Target: flagellar FliJ protein from unclassified Ignavibacteriota.

Target sequence: MAKKFNFKLDTVLRLRSDKTEEAKTELQLIIRKRIEKEQLIEEQFAKLAKHNLTRTEHKKLEEIQAFYYHKEFINEEIKKLKMELDNLLDIENLKRNKYNEALKEEKILLKLKEKKKSEFIADIERKEQLELDEIAIRQYTNKLTNV

Starting binder sequence: SEKIEKLIRQIKKLYKLLQKEYKKIKSLFKEKKKVQKKAKEDEDTGDDDKTKENEKELKRLRKEIKREIKQFDVLSELNDRLTLQLIEEIEKEE

Predicted complex (target, then binder):
């Protein structure tokens, strides 16, 4: 009858797996927020560039002044969004480091579990081979006594 | 006036440079969007090696876009200064 493999640190491994998954979820949330901010910046920059392309349509002083003030408004919005993006990138780096550390700690126990499982299987196979060898030796010894 | 005509020529040159820079940035936005879509698909399949490659490529594209936007901002600031000078010169002649 085969004995069931029992890993002594399964409870610790489960806790580390839960921690890894929680850290992964937190990282994914921040990545989504960062991508959304990047898209907002790209949209505002497209507005800026399109606004710049209309410059040659304005010939009166009042129109040139209005063009300049609107351009500054868009630039200030982009500046705010860039600062927010930089903050999100810093947070993302911290969350990525947290996830990578949790993943390392989990992988250590996973590798230990695989090592212990392999040792358990090898021990079973060794015991079975020793039994078969003992049977063969007994049969050979019996032949020698008949000679 | 000669000052006004010179400022107008300089602003037009900067405008052409701004258009060229915008086309570069627009192309980079398109490339980043394609890589972001591929990165989401590869993450859903659980391929860790492709996920790392996609993150590295996105990081490279973000840096390149940031660099090109800084160049656009420099040209835009210069164009703004020349526009203010143009406004001042027009007000002097009125």

All structures and binding outcomes described here were predicted by computation, and none was measured experimentally.

## Variant 1

The binder received E55Q, R62F and E91Y. E55 and R62 had formed salt bridges with target R96 and E38, respectively, and E91 had rested against target L61. The variant was predicted to destabilize the complex relative to the starting design. No reliable binding mode emerged, possibly because both charge pairs were removed.

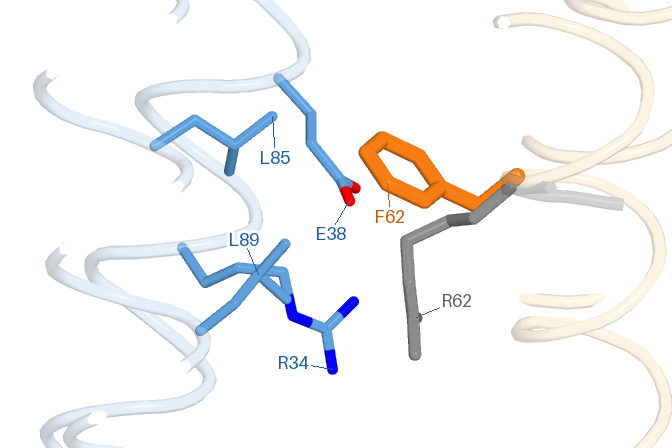
R62F near target R34, E38, L85 and L89, with the old side chain gray, the new one orange and target residues blue. Only one of the repeated predictions is pictured each time, with dashes for its possible hydrogen bonds; the description keeps to bonds found in a majority of the models.

## Variant 2

F29R, K66Y, I69D and F72W were combined. F29 had contacted target E42 and F45, and F72 target F45 and L48, while K66 and I69 had grazed target D86 and K82. The set was expected to reduce affinity. The binder could not be placed confidently, perhaps because new charges disrupted the nonpolar packing around target F45.

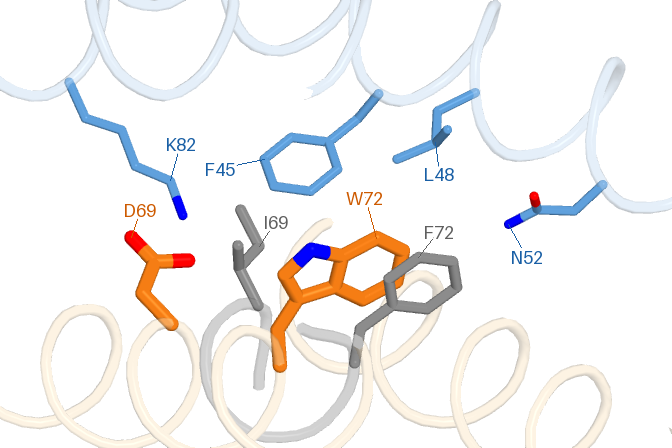
F72W and I69D with target F45, L48, N52 and K82.

## Variant 3

Y15S shortened a side chain lying against target N52, and I90M replaced one without a steady partner. The pair was predicted to stabilize the complex, and this design became the incumbent. S15 made only light contacts, but M90 packed against target L61 and I64, and binder I11 and K12 reached target R55 and T56. Serine may have let the first helix approach more closely while methionine extended the hydrophobic contact.

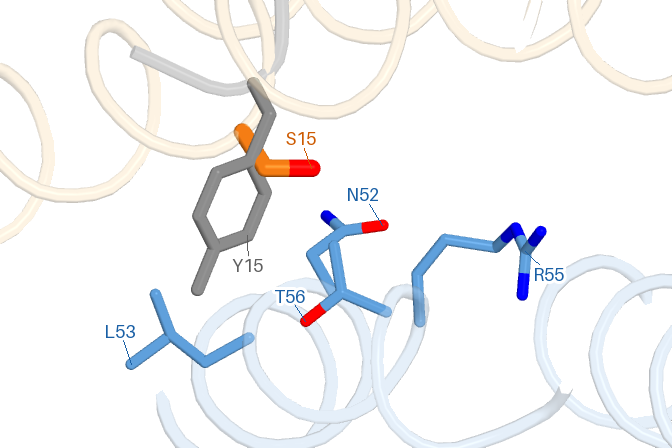
Y15S with target N52, L53, R55 and T56.

## Variant 4

This variant carried K32L, F72Y, D73E and D80N. K32, D73 and D80 had paired with target E38, K82 and K71, respectively, and F72 had touched target F45 and A49. Predicted affinity was essentially unchanged, so the incumbent stayed. E73 kept its salt bridge, and hydrogen bonds from Y72 to target N52 and from N80 to target K71 and E72 may have offset the lost ones.

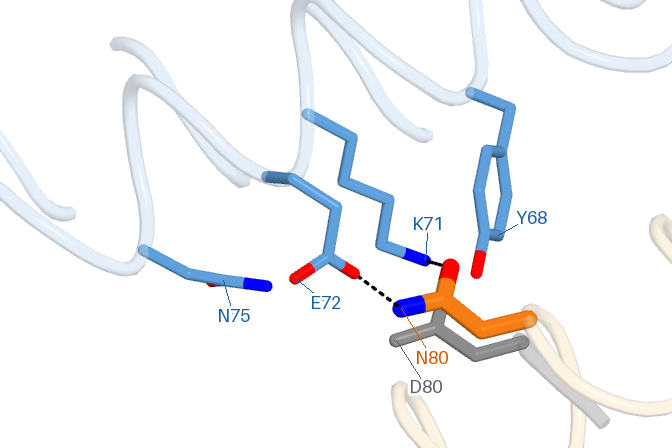
D80N with target Y68, K71, E72 and N75.

## Variant 5

F29Y, K32R, F72L and L86Y altered packing against target E42, F45 and A49, a salt bridge to target E38, and light contacts with target R55 and I64. Together they were predicted to destabilize the complex severely. With no dependable pose, contacts could not explain why.

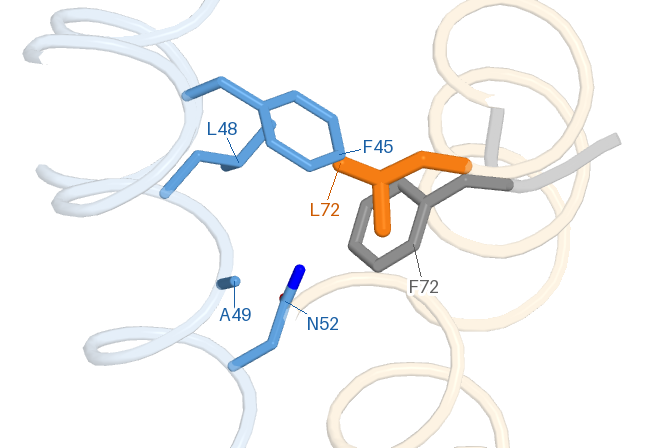
F72L, overlaid on the earlier design's pose, with target F45, L48, A49 and N52.

## Variant 6

F29A trimmed the ring touching target E42, while I87M changed a residue bearing on target L61, I64 and Q65. These substitutions were expected to reduce affinity. M87 kept the same partners, whereas A29 scarcely reached target E42, making the missing ring the likelier cause.

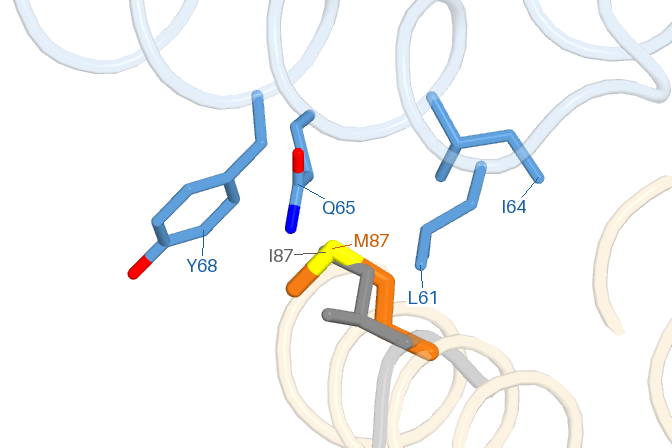
I87M with target L61, I64, Q65 and Y68.

## Variant 7

Next came I11T, I25F, D80E and E91M, at positions contacting target R55, F45, Y68/K71 and L61/Q65, respectively. The combination was predicted to destabilize the complex. T11 hydrogen-bonded to target R55, but E80 lost the salt bridge to target K71 and approached target E72, suggesting repulsion. The hydrogen bond to target Q65 and the bridge from binder R62 to target E38 also disappeared.

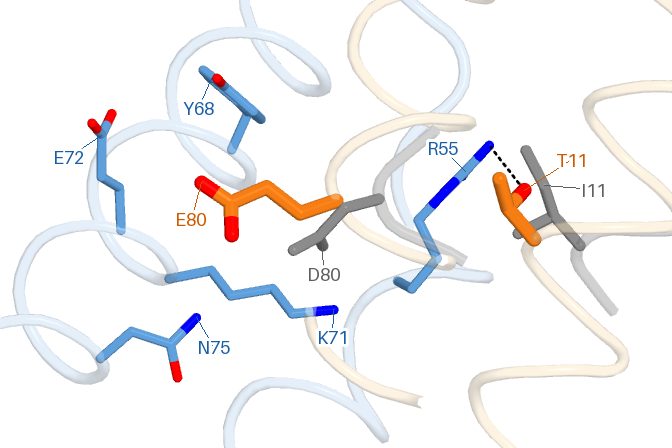
D80E and I11T with target R55, Y68, K71, E72 and N75.

## Variant 8

Y22M and F29K replaced two aromatics, the first covering target F45, A46 and A49 and the second touching target E42. A reduction in affinity was expected. K29 paired with target E42, but M22 no longer reached target A46, and binder K32 lost its bridge to target E38. The new charge pair apparently could not replace broad aromatic packing.

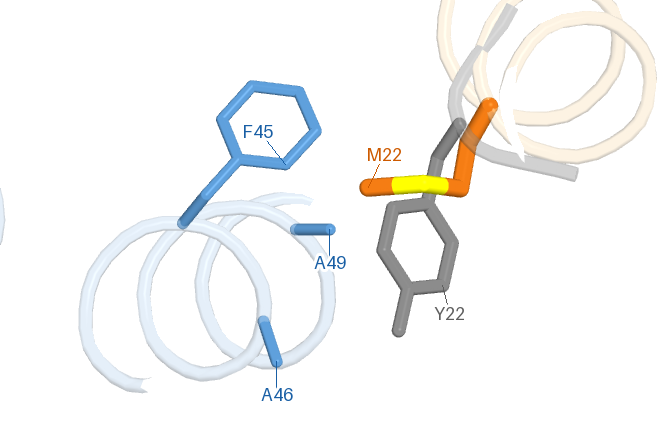
Y22M with target F45, A46 and A49.

## Variant 9

The substitutions were K32E, I69L, D73N and L84M. K32 and D73 had bridged to target E38 and K82, while I69 and L84 had leaned on target F45 and Y68. Strong destabilization was predicted, and the binding mode was uncertain. Placing a carboxylate beside target E38 while neutralizing the partner of target K82 plausibly spoiled the charge match.

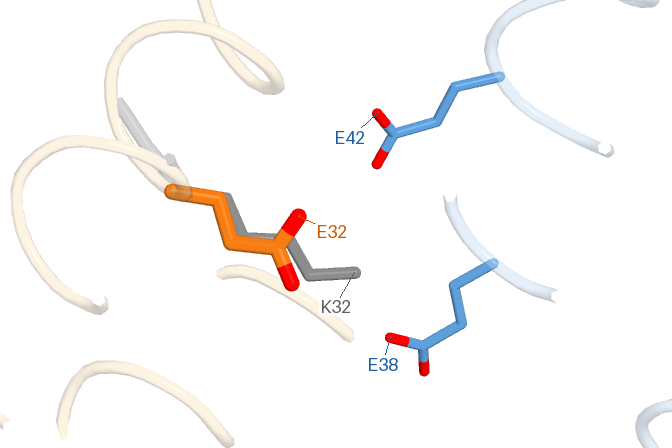
K32E, overlaid on the earlier design's pose, with target E38 and E42.

## Variant 10

L18I, F29V, Q36K and I69A were introduced together. F29 and I69 had packed against target E42 and F45, while L18 and Q36 had brushed target N52 and E38. The variant was expected to reduce affinity. V29 made only marginal contact, K36 and A69 had no steady partners, and the salt bridges to target E38 vanished. The smaller side chains probably left this region underpacked.

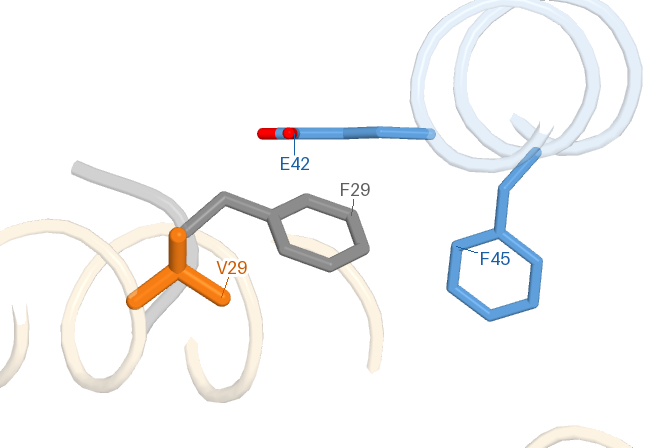
F29V with target E42 and F45.

## Variant 11

I11L, I25V and F72I reshaped three hydrophobic residues. I11 had touched target R55, I25 target F45, and F72 target F45 and A49. The variant was expected to enhance affinity greatly and became the incumbent. L11 and I72 still met target R55 and F45, V25 lost steady contact, and binder S15 and Q19 gained hydrogen bonds to target N52. Less bulk around target F45 may have allowed these bonds to form, although no substitution was tested alone.

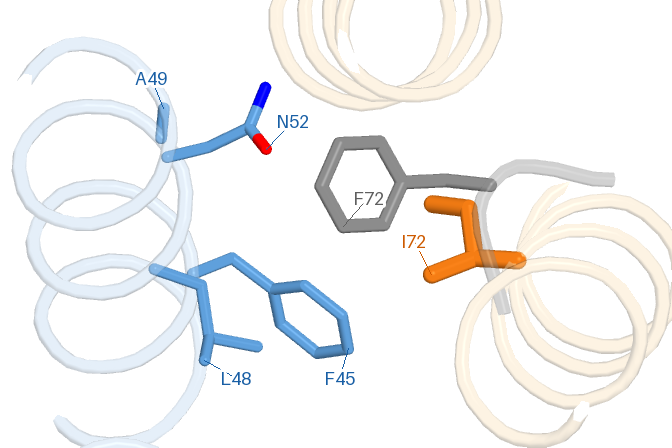
F72I with target F45, L48, A49 and N52.

## Variant 12

K33S, E55Q, D80N and E91A neutralized residues that had formed salt bridges with target E42, R96 and K71 and a hydrogen bond with target Q65. Predicted stability hardly moved, and the incumbent was retained. N80 hydrogen-bonded to target K71 and E72, and binder K12 paired with target E57, possibly compensating for the lost interactions.

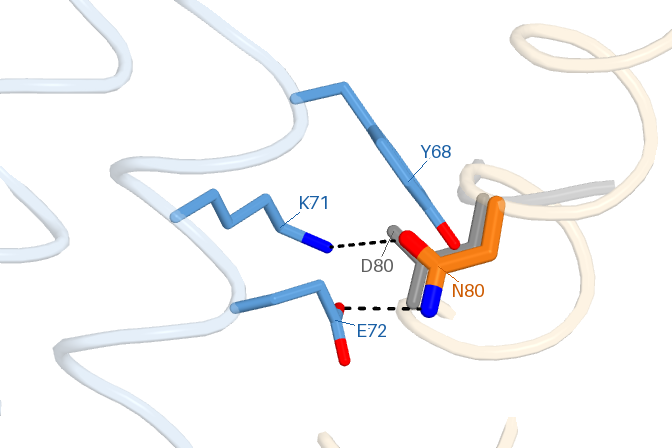
D80N with target Y68, K71 and E72.

## Variant 13

This design combined K32L, K33R, N79D and D80S. K32, K33 and D80 had paired with target E38, E42 and K71, respectively, and N79 had just reached that same lysine. It was predicted to stabilize the complex and replaced the incumbent. R33 kept its bridge and L32 only grazed target E38. D79 now bridged target R55 and K71, while S80 hydrogen-bonded to target K71 and E72. Shifting the negative charge by one position likely suited the two basic residues and spared the acidic one a like-charged neighbor.

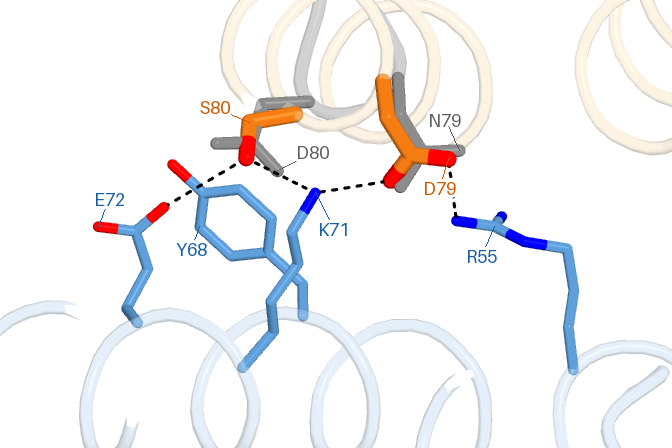
D80S and N79D with target R55, Y68, K71 and E72.

## Variant 14

K3E, S76N, S80N and E91K followed. K3 had lacked a steady partner, both serines had hydrogen-bonded to target K71, and E91 had engaged target L61 and Q65. No appreciable change in affinity was expected, and the incumbent stood. Both asparagines bonded to target K71 and E72, and N76 also to target N75, perhaps balancing the looser contacts of K91.

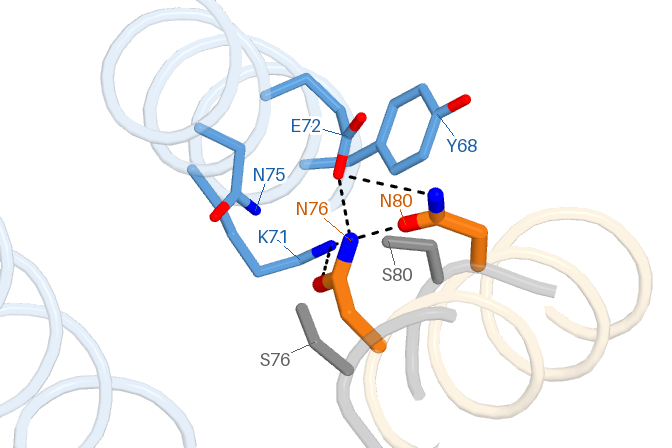
S80N and S76N with target Y68, K71, E72 and N75.

## Variant 15

K26F and D42A changed residues with no persistent target contact. The effect on stability was predicted to be neutral, and neither was kept. F26 settled against target F45, A46 and A49, but binder V25 lost contact with target F45, suggesting that packing was merely redistributed.

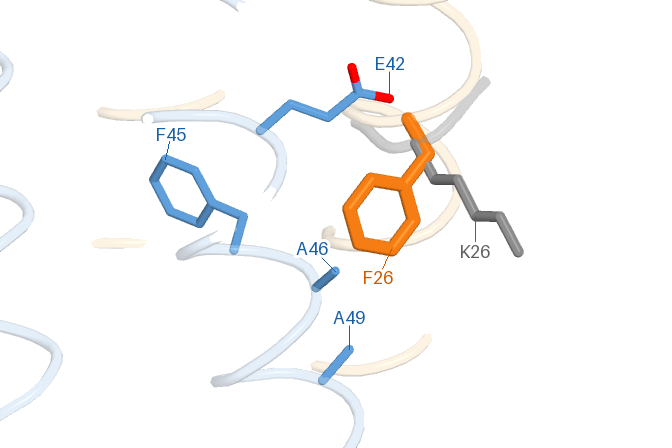
K26F with target E42, F45, A46 and A49.

## Variant 16

The binder received L11I, Q36V, D79N and I87K. L11 had touched target R55, Q36 target I35 and E38, D79 target R55 and K71, and I87 target L61, I64, Q65 and Y68. These changes were expected to reduce affinity sharply, and no credible pose was found. Likely liabilities included a lysine in a largely hydrophobic patch and the removal of the D79 charge.

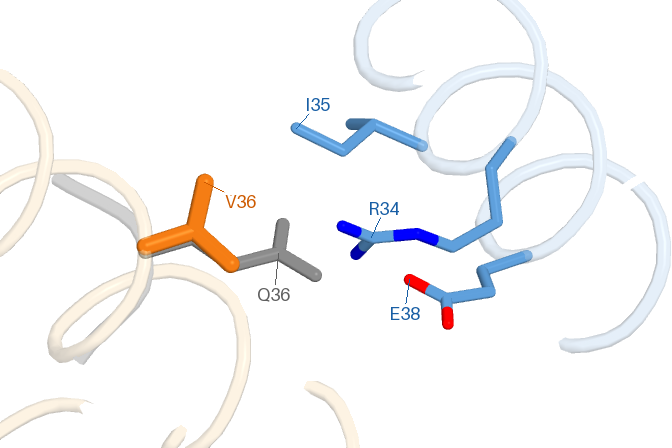
Q36V, overlaid on the earlier design's pose, with target R34, I35 and E38.

## Variant 17

V25I and I72L altered two neighbors of target F45, and K26F replaced an unengaged lysine. Expected affinity remained similar, leaving the incumbent in place. F26 gained packing and L72 still met target F45, but binder Q19 and Y22 lost interactions with target N52, which may have cancelled any benefit.

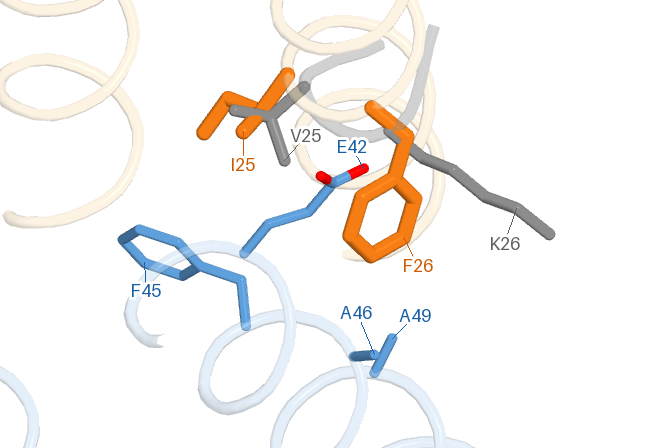
K26F and V25I with target E42, F45, A46 and A49.

## Variant 18

K26F was joined by I69M and T83S. K26 had made no steady contact, I69 had touched target F45 and K82, and T83 target R55 and Y68. The variant was predicted neither to stabilize nor to destabilize the complex and was not adopted. M69 kept its partners, while S83 lost the hydrogen bond to target R55, possibly offsetting the packing added by F26.

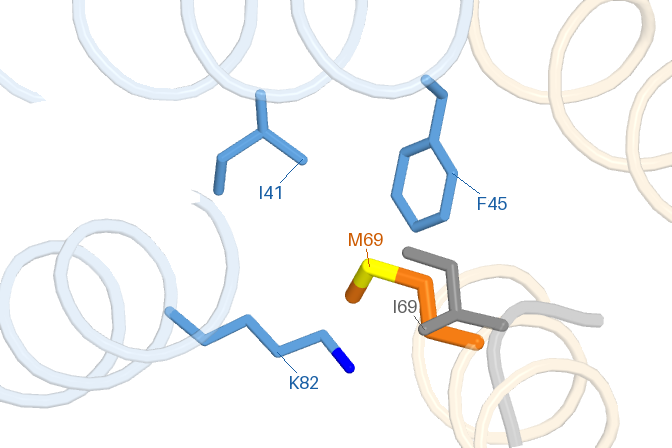
I69M with target I41, F45 and K82.

## Final design and interface preferences

Variant 13 was the best overall, with predicted binding far stronger than that of the starting design. It carried I11L, Y15S, I25V, K32L, K33R, F72I, N79D, D80S and I90M.

Final binder sequence: SEKIEKLIRQLKKLSKLLQKEYKKVKSLFKELRKVQKKAKEDEDTGDDDKTKENEKELKRLRKEIKREIKQIDVLSELDSRLTLQLIEEMEKEE

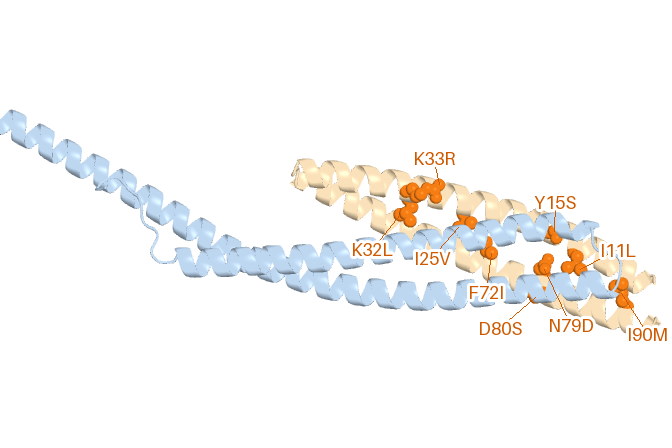
The final complex, with the target pale blue, the binder pale orange and side chains differing from the start as orange spheres.

The predictions favored two hydrophobic contact regions. Binder Y22 and the aliphatic V25, I69 and I72 surrounded target F45, while binder L84, L86, I87 and M90 covered target L61, I64 and Y68. Phenylalanine also appeared preferable at binder position 29, since every variant replacing it fared worse, though always alongside other substitutions. An extra ring at position 26 brought no net predicted gain.

The favored polar pattern placed a small serine at binder position 15 and glutamine at 19 against target N52, aspartate at 79 between target R55 and K71, and a neutral hydrogen-bonding residue at 80 beside target K71 and E72. Binder R33, R62 and D73 complemented target E42, E38 and K82, whereas the charges at binder positions 32, 55 and 91 seemed dispensable in some combinations. On the evidence of grouped substitutions, the predictions argued against glutamate at binder positions 32 or 80, charged residues at 69 or 87, and stripping bulk from 22, 29 or 69.